The binder covered a mostly helical surface of a transcriptional regulator, where aromatic and aliphatic side chains were bordered by lysines and acidic residues. The binder itself was a 64-residue miniprotein with three helices.

Target sequence: MAQTKPLTKAEEEIMQALWQQGKAFIKDIVDTMPEPKPHYNTVSTIIKILCDKGFVGFETFGKANRYYPLVEKEAYTKKTMNQFVKKYFGGSFANMLSFFAQEKDISIQELENVLKEMRSANDKKAKK

Starting binder: DNEEAEQLFDFVSDFLREKGGDSPTTRRLFRLFEKALKRFRKTKDPRIAARVIFLGYVLINLMS

Folding the sequences together gives this model.
Amino acid sequence: MAQTKPLTKAEEEIMQALWQQGKAFIKDIVDTMPEPKPHYNTVSTIIKILCDKGFVGFETFGKANRYYPLVEKEAYTKKTMNQFVKKYFGGSFANMLSFFAQEKDISIQELENVLKEMRSANDKKAKK
Amino acid sequence: DNEEAEQLFDFVSDFLREKGGDSPTTRRLFRLFEKALKRFRKTKDPRIAARVIFLGYVLINLMS
């Protein structure tokens, strides 16, 4: 419970590289990262943290490991956004509706359509 | 914290852009999301942050 945190920026950058490539050696991860590129050992250290957190798995090829994401980008995105929704709206859908009842850039019809789509999706997930 | 929120908002923005939306509603909501995010970067206003979160949440659910 106390260990459920969003990724740090450094961790996120490595996950972005893995989500883009699917499976990668550390050299491949470094090569795709934006300038200034981190040192190989820095990426190696952070990857071990991501493995410990359950975000990354690996398979061994000779003396090198090929890493891959265990948590999909969409799943991480949804989980992290839900945490922020809880923080800002107390997890209350009614609070979200009240906040946007006054939104002038969204029509009543658009809001109704959005709510209908979200109810359909939530019915299939069945979490109380 | 504004920096954590901005990190999430940038991440969600990139994710939504990669997903793409095919409906007029999704495209309009994404434009509103981007407008709100631009204003949040300038103002760091919590009410604008709430707007970004709402629009991002809606878009993620519609595009899933």

All structures and outcomes were computed rather than measured, with each effect judged by comparing predicted interfaces. Each round made substitutions in the reference, the best-scoring binder up to that point.

## Round 1: E18Y

E18Y, in helix 1, scored far below the starting design and was discarded. The glutamate had formed a salt bridge with target K73, whereas the tyrosine found no stable partner. Losing that charge pair probably contributed to the drop.

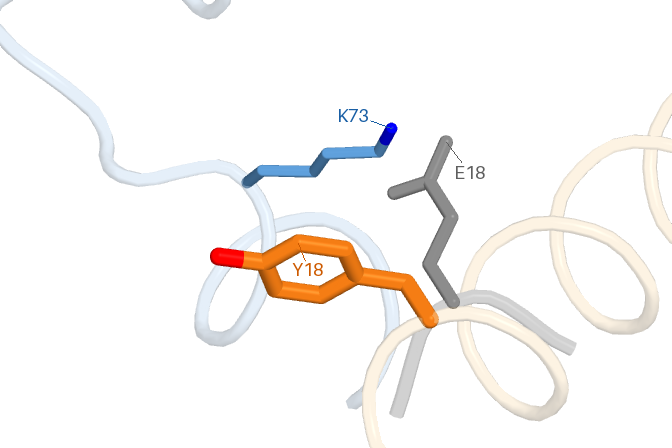
E18Y beside target K73, with the old side chain gray, the new one orange and target residues blue. The close-ups each come from a single predicted structure, whose polar contacts are dashed; the text goes by what most predictions agree on, which may be fewer bonds.

## Round 2: A50M

With A50M in helix 3, the design scored above the reference and replaced it. Methionine kept the alanine's contacts with target F89 and F99 and also reached Y88, suggesting that a longer, flexible nonpolar side chain filled this aromatic patch better.

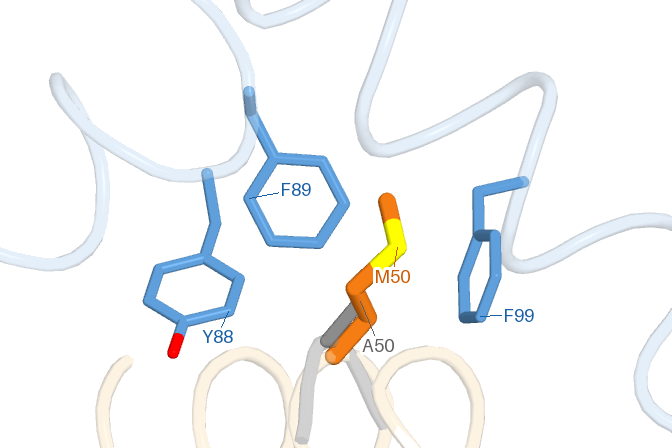
A50M among target Y88, F89 and F99.

## Round 3: Q7R

The helix 1 substitution Q7R scored below the reference. Like glutamine, arginine hydrogen-bonded to the backbone of target L7 and lay against K9. It lacked the hydrogen bond to target E12, a plausible reason for the decline.

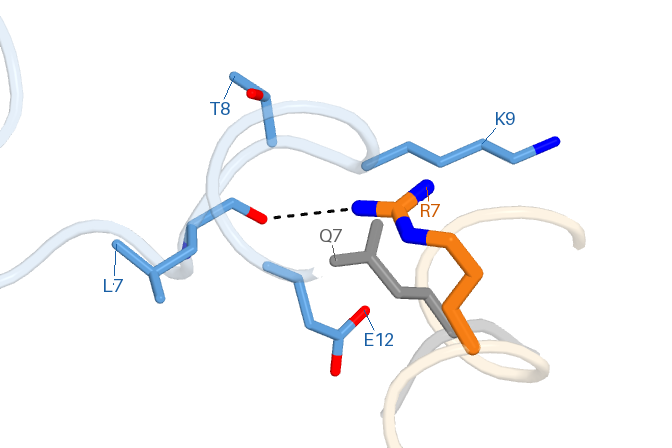
Q7R with target L7, T8, K9 and E12.

## Round 4: T25I/L62I

T25I/L62I scored level with the reference and was not kept. In helix 2, I25 reached target N113, V114 and E117, where threonine had made no steady contact. In helix 3, I62 met target E117 as leucine had. The added packing brought no net gain.

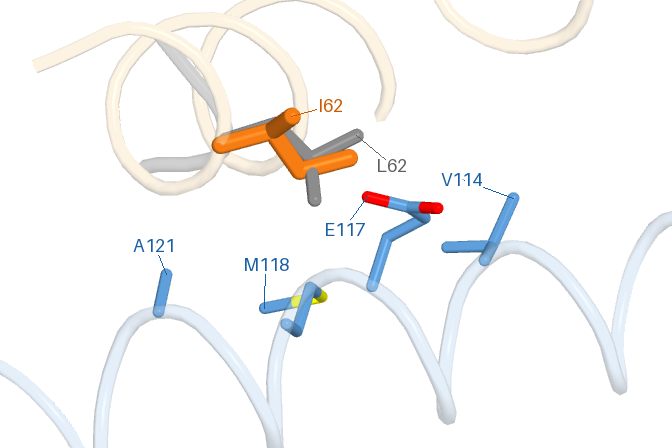
L62I near target V114, E117, M118 and A121.

## Round 5: L8Q/R51K/N61E

L8Q/R51K/N61E scored above the reference and was carried forward. In helix 1, Q8 stayed against target T80 and F84 while exchanging M81 for P6. In helix 3, K51 kept the salt bridge to target E103 and added one to D105, and E61 preserved the contact with target M118. Better pairing with the acidic loop may have helped, although no substitution was tested alone.

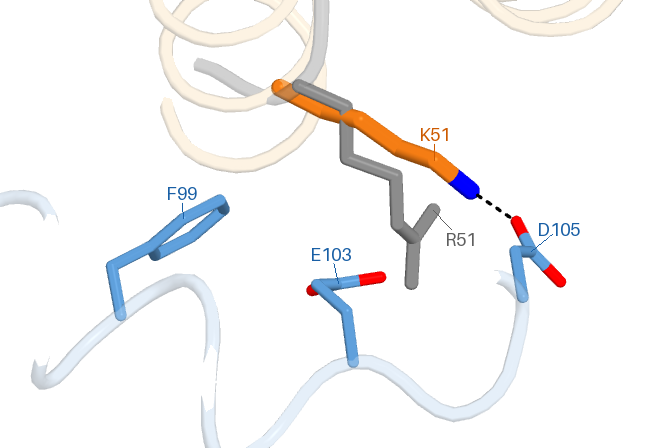
R51K with target F99, E103 and D105.

## Round 6: V12I/S64T

The pair V12I/S64T scored above the reference and took its place. The larger I12 in helix 1 added target F84 to the valine's contact with M81. At the C-terminus, T64 rested against target E74 and K78, keeping the serine's hydrogen bond only to K78. Binder E61 also gained a salt bridge with target K125. Either added carbon could have improved the fit.

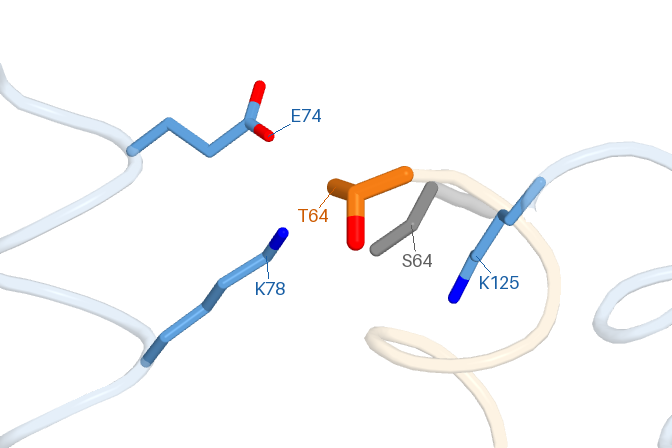
S64T with target E74, K78 and K125.

## Round 7: Q7N/I53Y

Q7N/I53Y scored far below the reference. The shorter N7 lost the hydrogen bonds to target L7 and E12. In helix 3, Y53 touched target M81 and F84 but gave up the isoleucine's contacts with V85, Y88 and F89. Too little reach, too much bulk, or both may have been responsible.

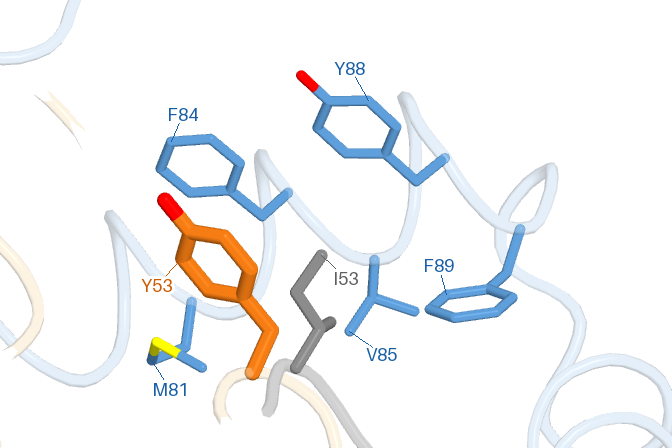
I53Y among target M81, F84, V85, Y88 and F89.

## Round 8: Q7R/I53V

Q7R/I53V scored on a par with the reference, which was retained. Valine met the same target residues as isoleucine. R7 kept the contacts with target L7 and K9 and this time formed a salt bridge with E12, perhaps explaining why the penalty of round 3 did not recur.

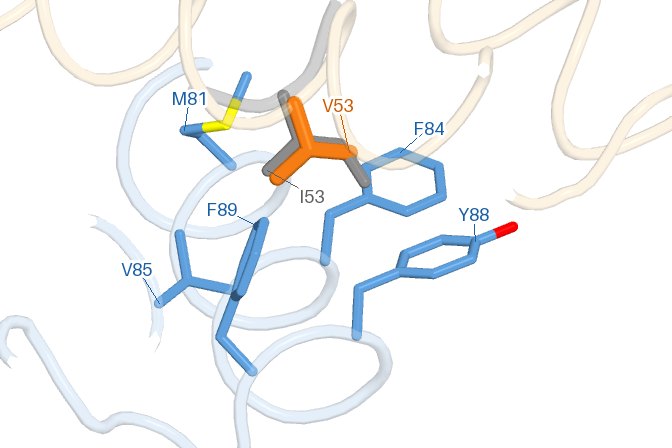
I53V among target M81, F84, V85, Y88 and F89.

## Round 9: S23T/I53V

The score was essentially unchanged by S23T/I53V, and neither substitution was adopted. Binder loop position 23 only grazed target E117 with either side chain. V53 again covered target F84, V85, Y88 and F89, so a smaller branched residue appeared to be tolerated.

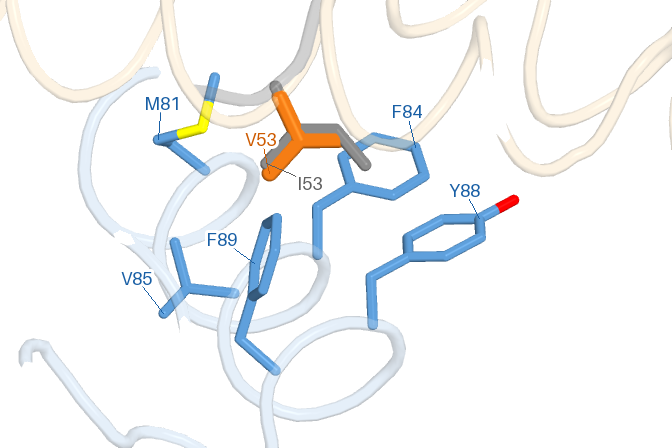
I53V facing target M81, F84, V85, Y88 and F89.

## Round 10: F15N/I60M

Together, F15N/I60M scored below the reference. In helix 1, N15 gained a hydrogen bond to target T77 but lost the ring's contact with E74. In helix 3, M60 still met target T77, K78 and M81, while binder T64 disengaged from target E74 and K78. Poorer packing along this target helix was a possible cause.

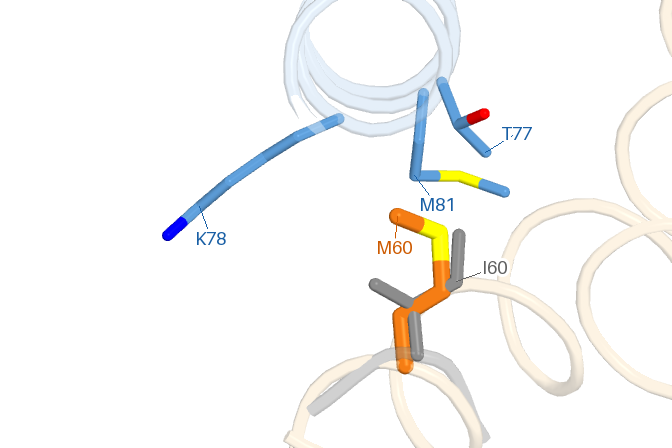
I60M against target T77, K78 and M81.

## Round 11: L62I

On its own, L62I scored about the same as the reference and was set aside. Both isomers lay against target E117 and M118, which seemed indifferent to where the side chain branched.

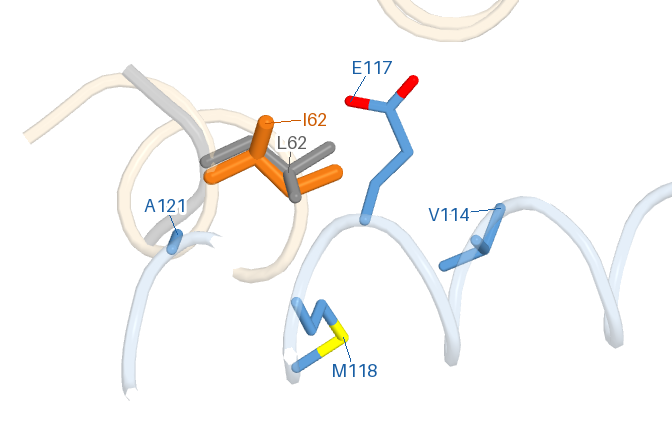
L62I beside target V114, E117, M118 and A121.

## Round 12: E18Y/R28N/M50N

E18Y/R28N/M50N scored below the reference. Y18 again lost the salt bridge to target K73, and N28 in helix 2 replaced a salt bridge to target E110 with a hydrogen bond. The polar N50 no longer reached target Y88. Each loss may have mattered, but the contacts did not explain why the drop was smaller than in round 1.

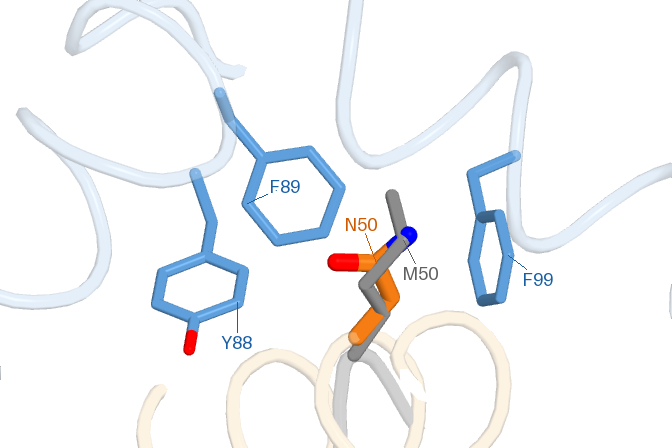
M50N among target Y88, F89 and F99.

## Round 13: F30Y

F30Y made no appreciable difference to the score, and the reference stood. Neither ring at this helix 2 position engaged the target steadily, so the added hydroxyl presumably had little to act on.

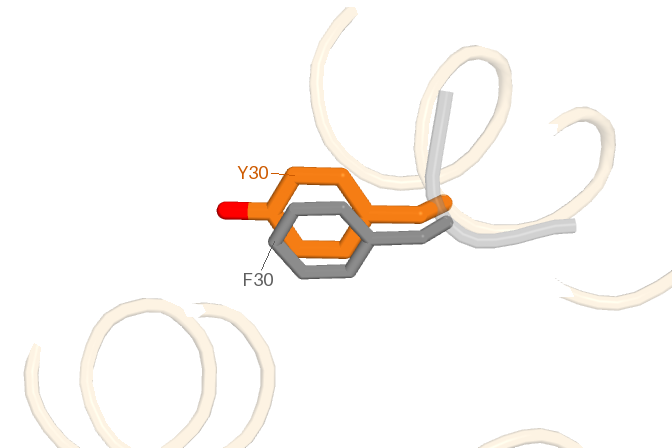
F30Y, with no target residue close enough to draw.

## Round 14: V58L

The helix 3 variant V58L scored level with the reference and was not retained. Leucine kept target V114 but lost M118. Elsewhere, binder S23 gained a hydrogen bond to target E117 while binder E61 lost its bonds to target K125, so gains and losses may have cancelled.

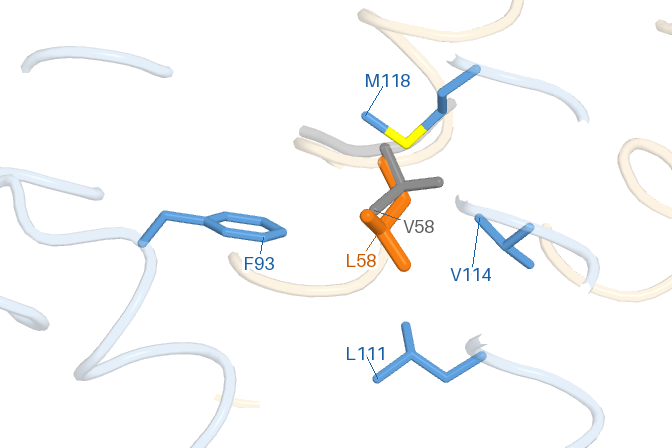
V58L near target F93, L111, V114 and M118.

## Round 15: Q8R/Y57A

With Q8R/Y57A, the score fell below the reference. R8 left target P6, formed a salt bridge with E12 and took over binder Q7's hydrogen bond to the target L7 backbone. In helix 3, A57 kept only target M81, losing the tyrosine's contacts with V85, F93 and M96. The lost nonpolar packing may have outweighed the new polar contacts.

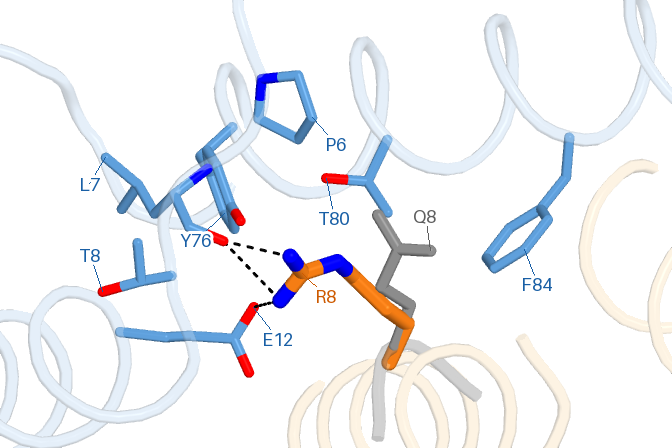
Q8R with target P6, L7, E12, T80 and F84.

## Round 16: Q7E/A49L/F54L

Q7E/A49L/F54L scored below the reference. E7 traded the hydrogen bonds to target L7 and E12 for a salt bridge with K9. In helix 3, L49 still touched target Y88, and L54 added target F99 to M96 and F100. A carboxylate cannot donate hydrogen bonds as an amide does, which may have mattered, though the leucines could also have contributed.

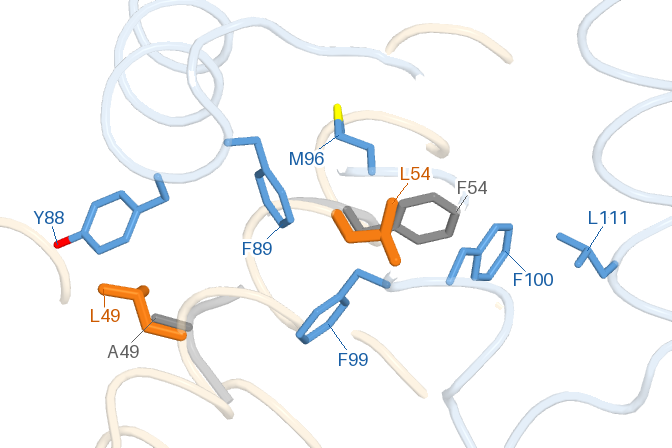
F54L and A49L with target Y88, F89, M96, F99 and F100.

## Round 17: F15L

F15L alone scored far below the reference. Leucine retained target K73 and T77 but lost E74, and binder Q7 and T64 lost their hydrogen bonds to target E12 and K78, respectively. As in round 10, the broad phenyl ring appeared to support packing that a smaller side chain could not.

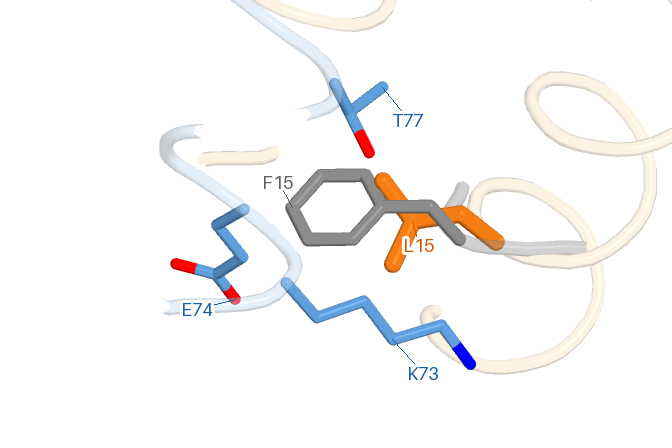
F15L against target K73, E74 and T77.

## Round 18: K51F/T64Y

K51F/T64Y scored far below the reference. The variant could not be placed reliably on the target, leaving its contacts unknown. Phenylalanine could not have reproduced the lysine's salt bridges with target E103 and D105, and tyrosine may have been too bulky for the threonine's site beside target E74 and K78.

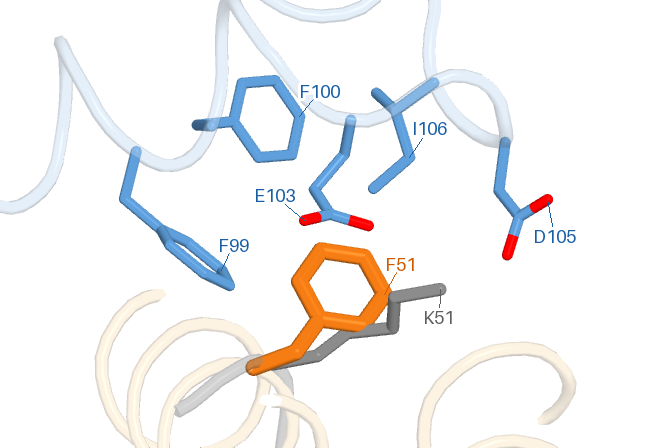
K51F, overlaid on the reference pose, with target F99, F100, E103, D105 and I106.

## The resulting interface

The best design was that of round 6, carrying L8Q/V12I/A50M/R51K/N61E/S64T. It scored far above the starting binder, and its interface was predicted with confidence.

Final binder: DNEEAEQQFDFISDFLREKGGDSPTTRRLFRLFEKALKRFRKTKDPRIAMKVIFLGYVLIELMT

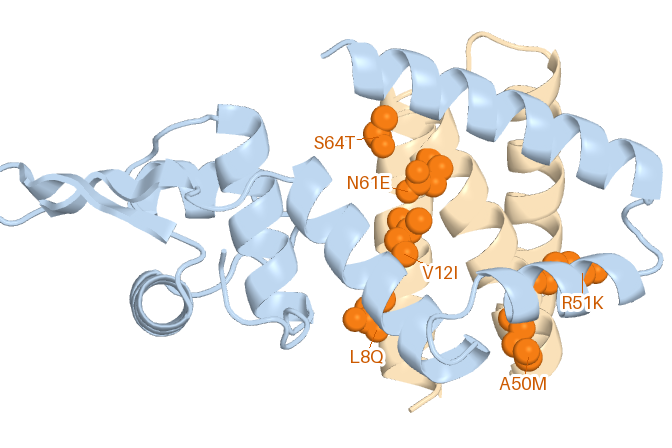
The final complex, with the target pale blue, the binder pale orange and side chains that differ from the start as orange spheres.

The predictions favored a nonpolar center of well-matched side chains. Against the target's aromatic patch, this meant methionine at binder position 50 and isoleucine or valine at 53. Binder F54 and Y57 covered the surface around target M96, although both were altered only in combinations. Phenylalanine was preferred at binder position 15, against target K73, E74 and T77, while the neighboring binder F11 packed broadly but was never varied.

At the edges, the predictions favored complementary polar groups. Binder Q7 bonded to target L7 and E12, binder E18 paired with target K73, and binder R28 and K51 met the target's acidic E110 and E103/D105, respectively. Binder Q8, I12, K51, E61 and T64 were supported only as members of groups, and the conservative substitutions tried at 23, 30, 58 and 62 made little difference. For predicted binding, the changes to avoid were removing the edge salt bridges, shrinking the rings at binder positions 15 and 57, and introducing aromatic bulk at 51, 53 or 64. Of these, only the effects at positions 15 and 18 were isolated by single substitutions.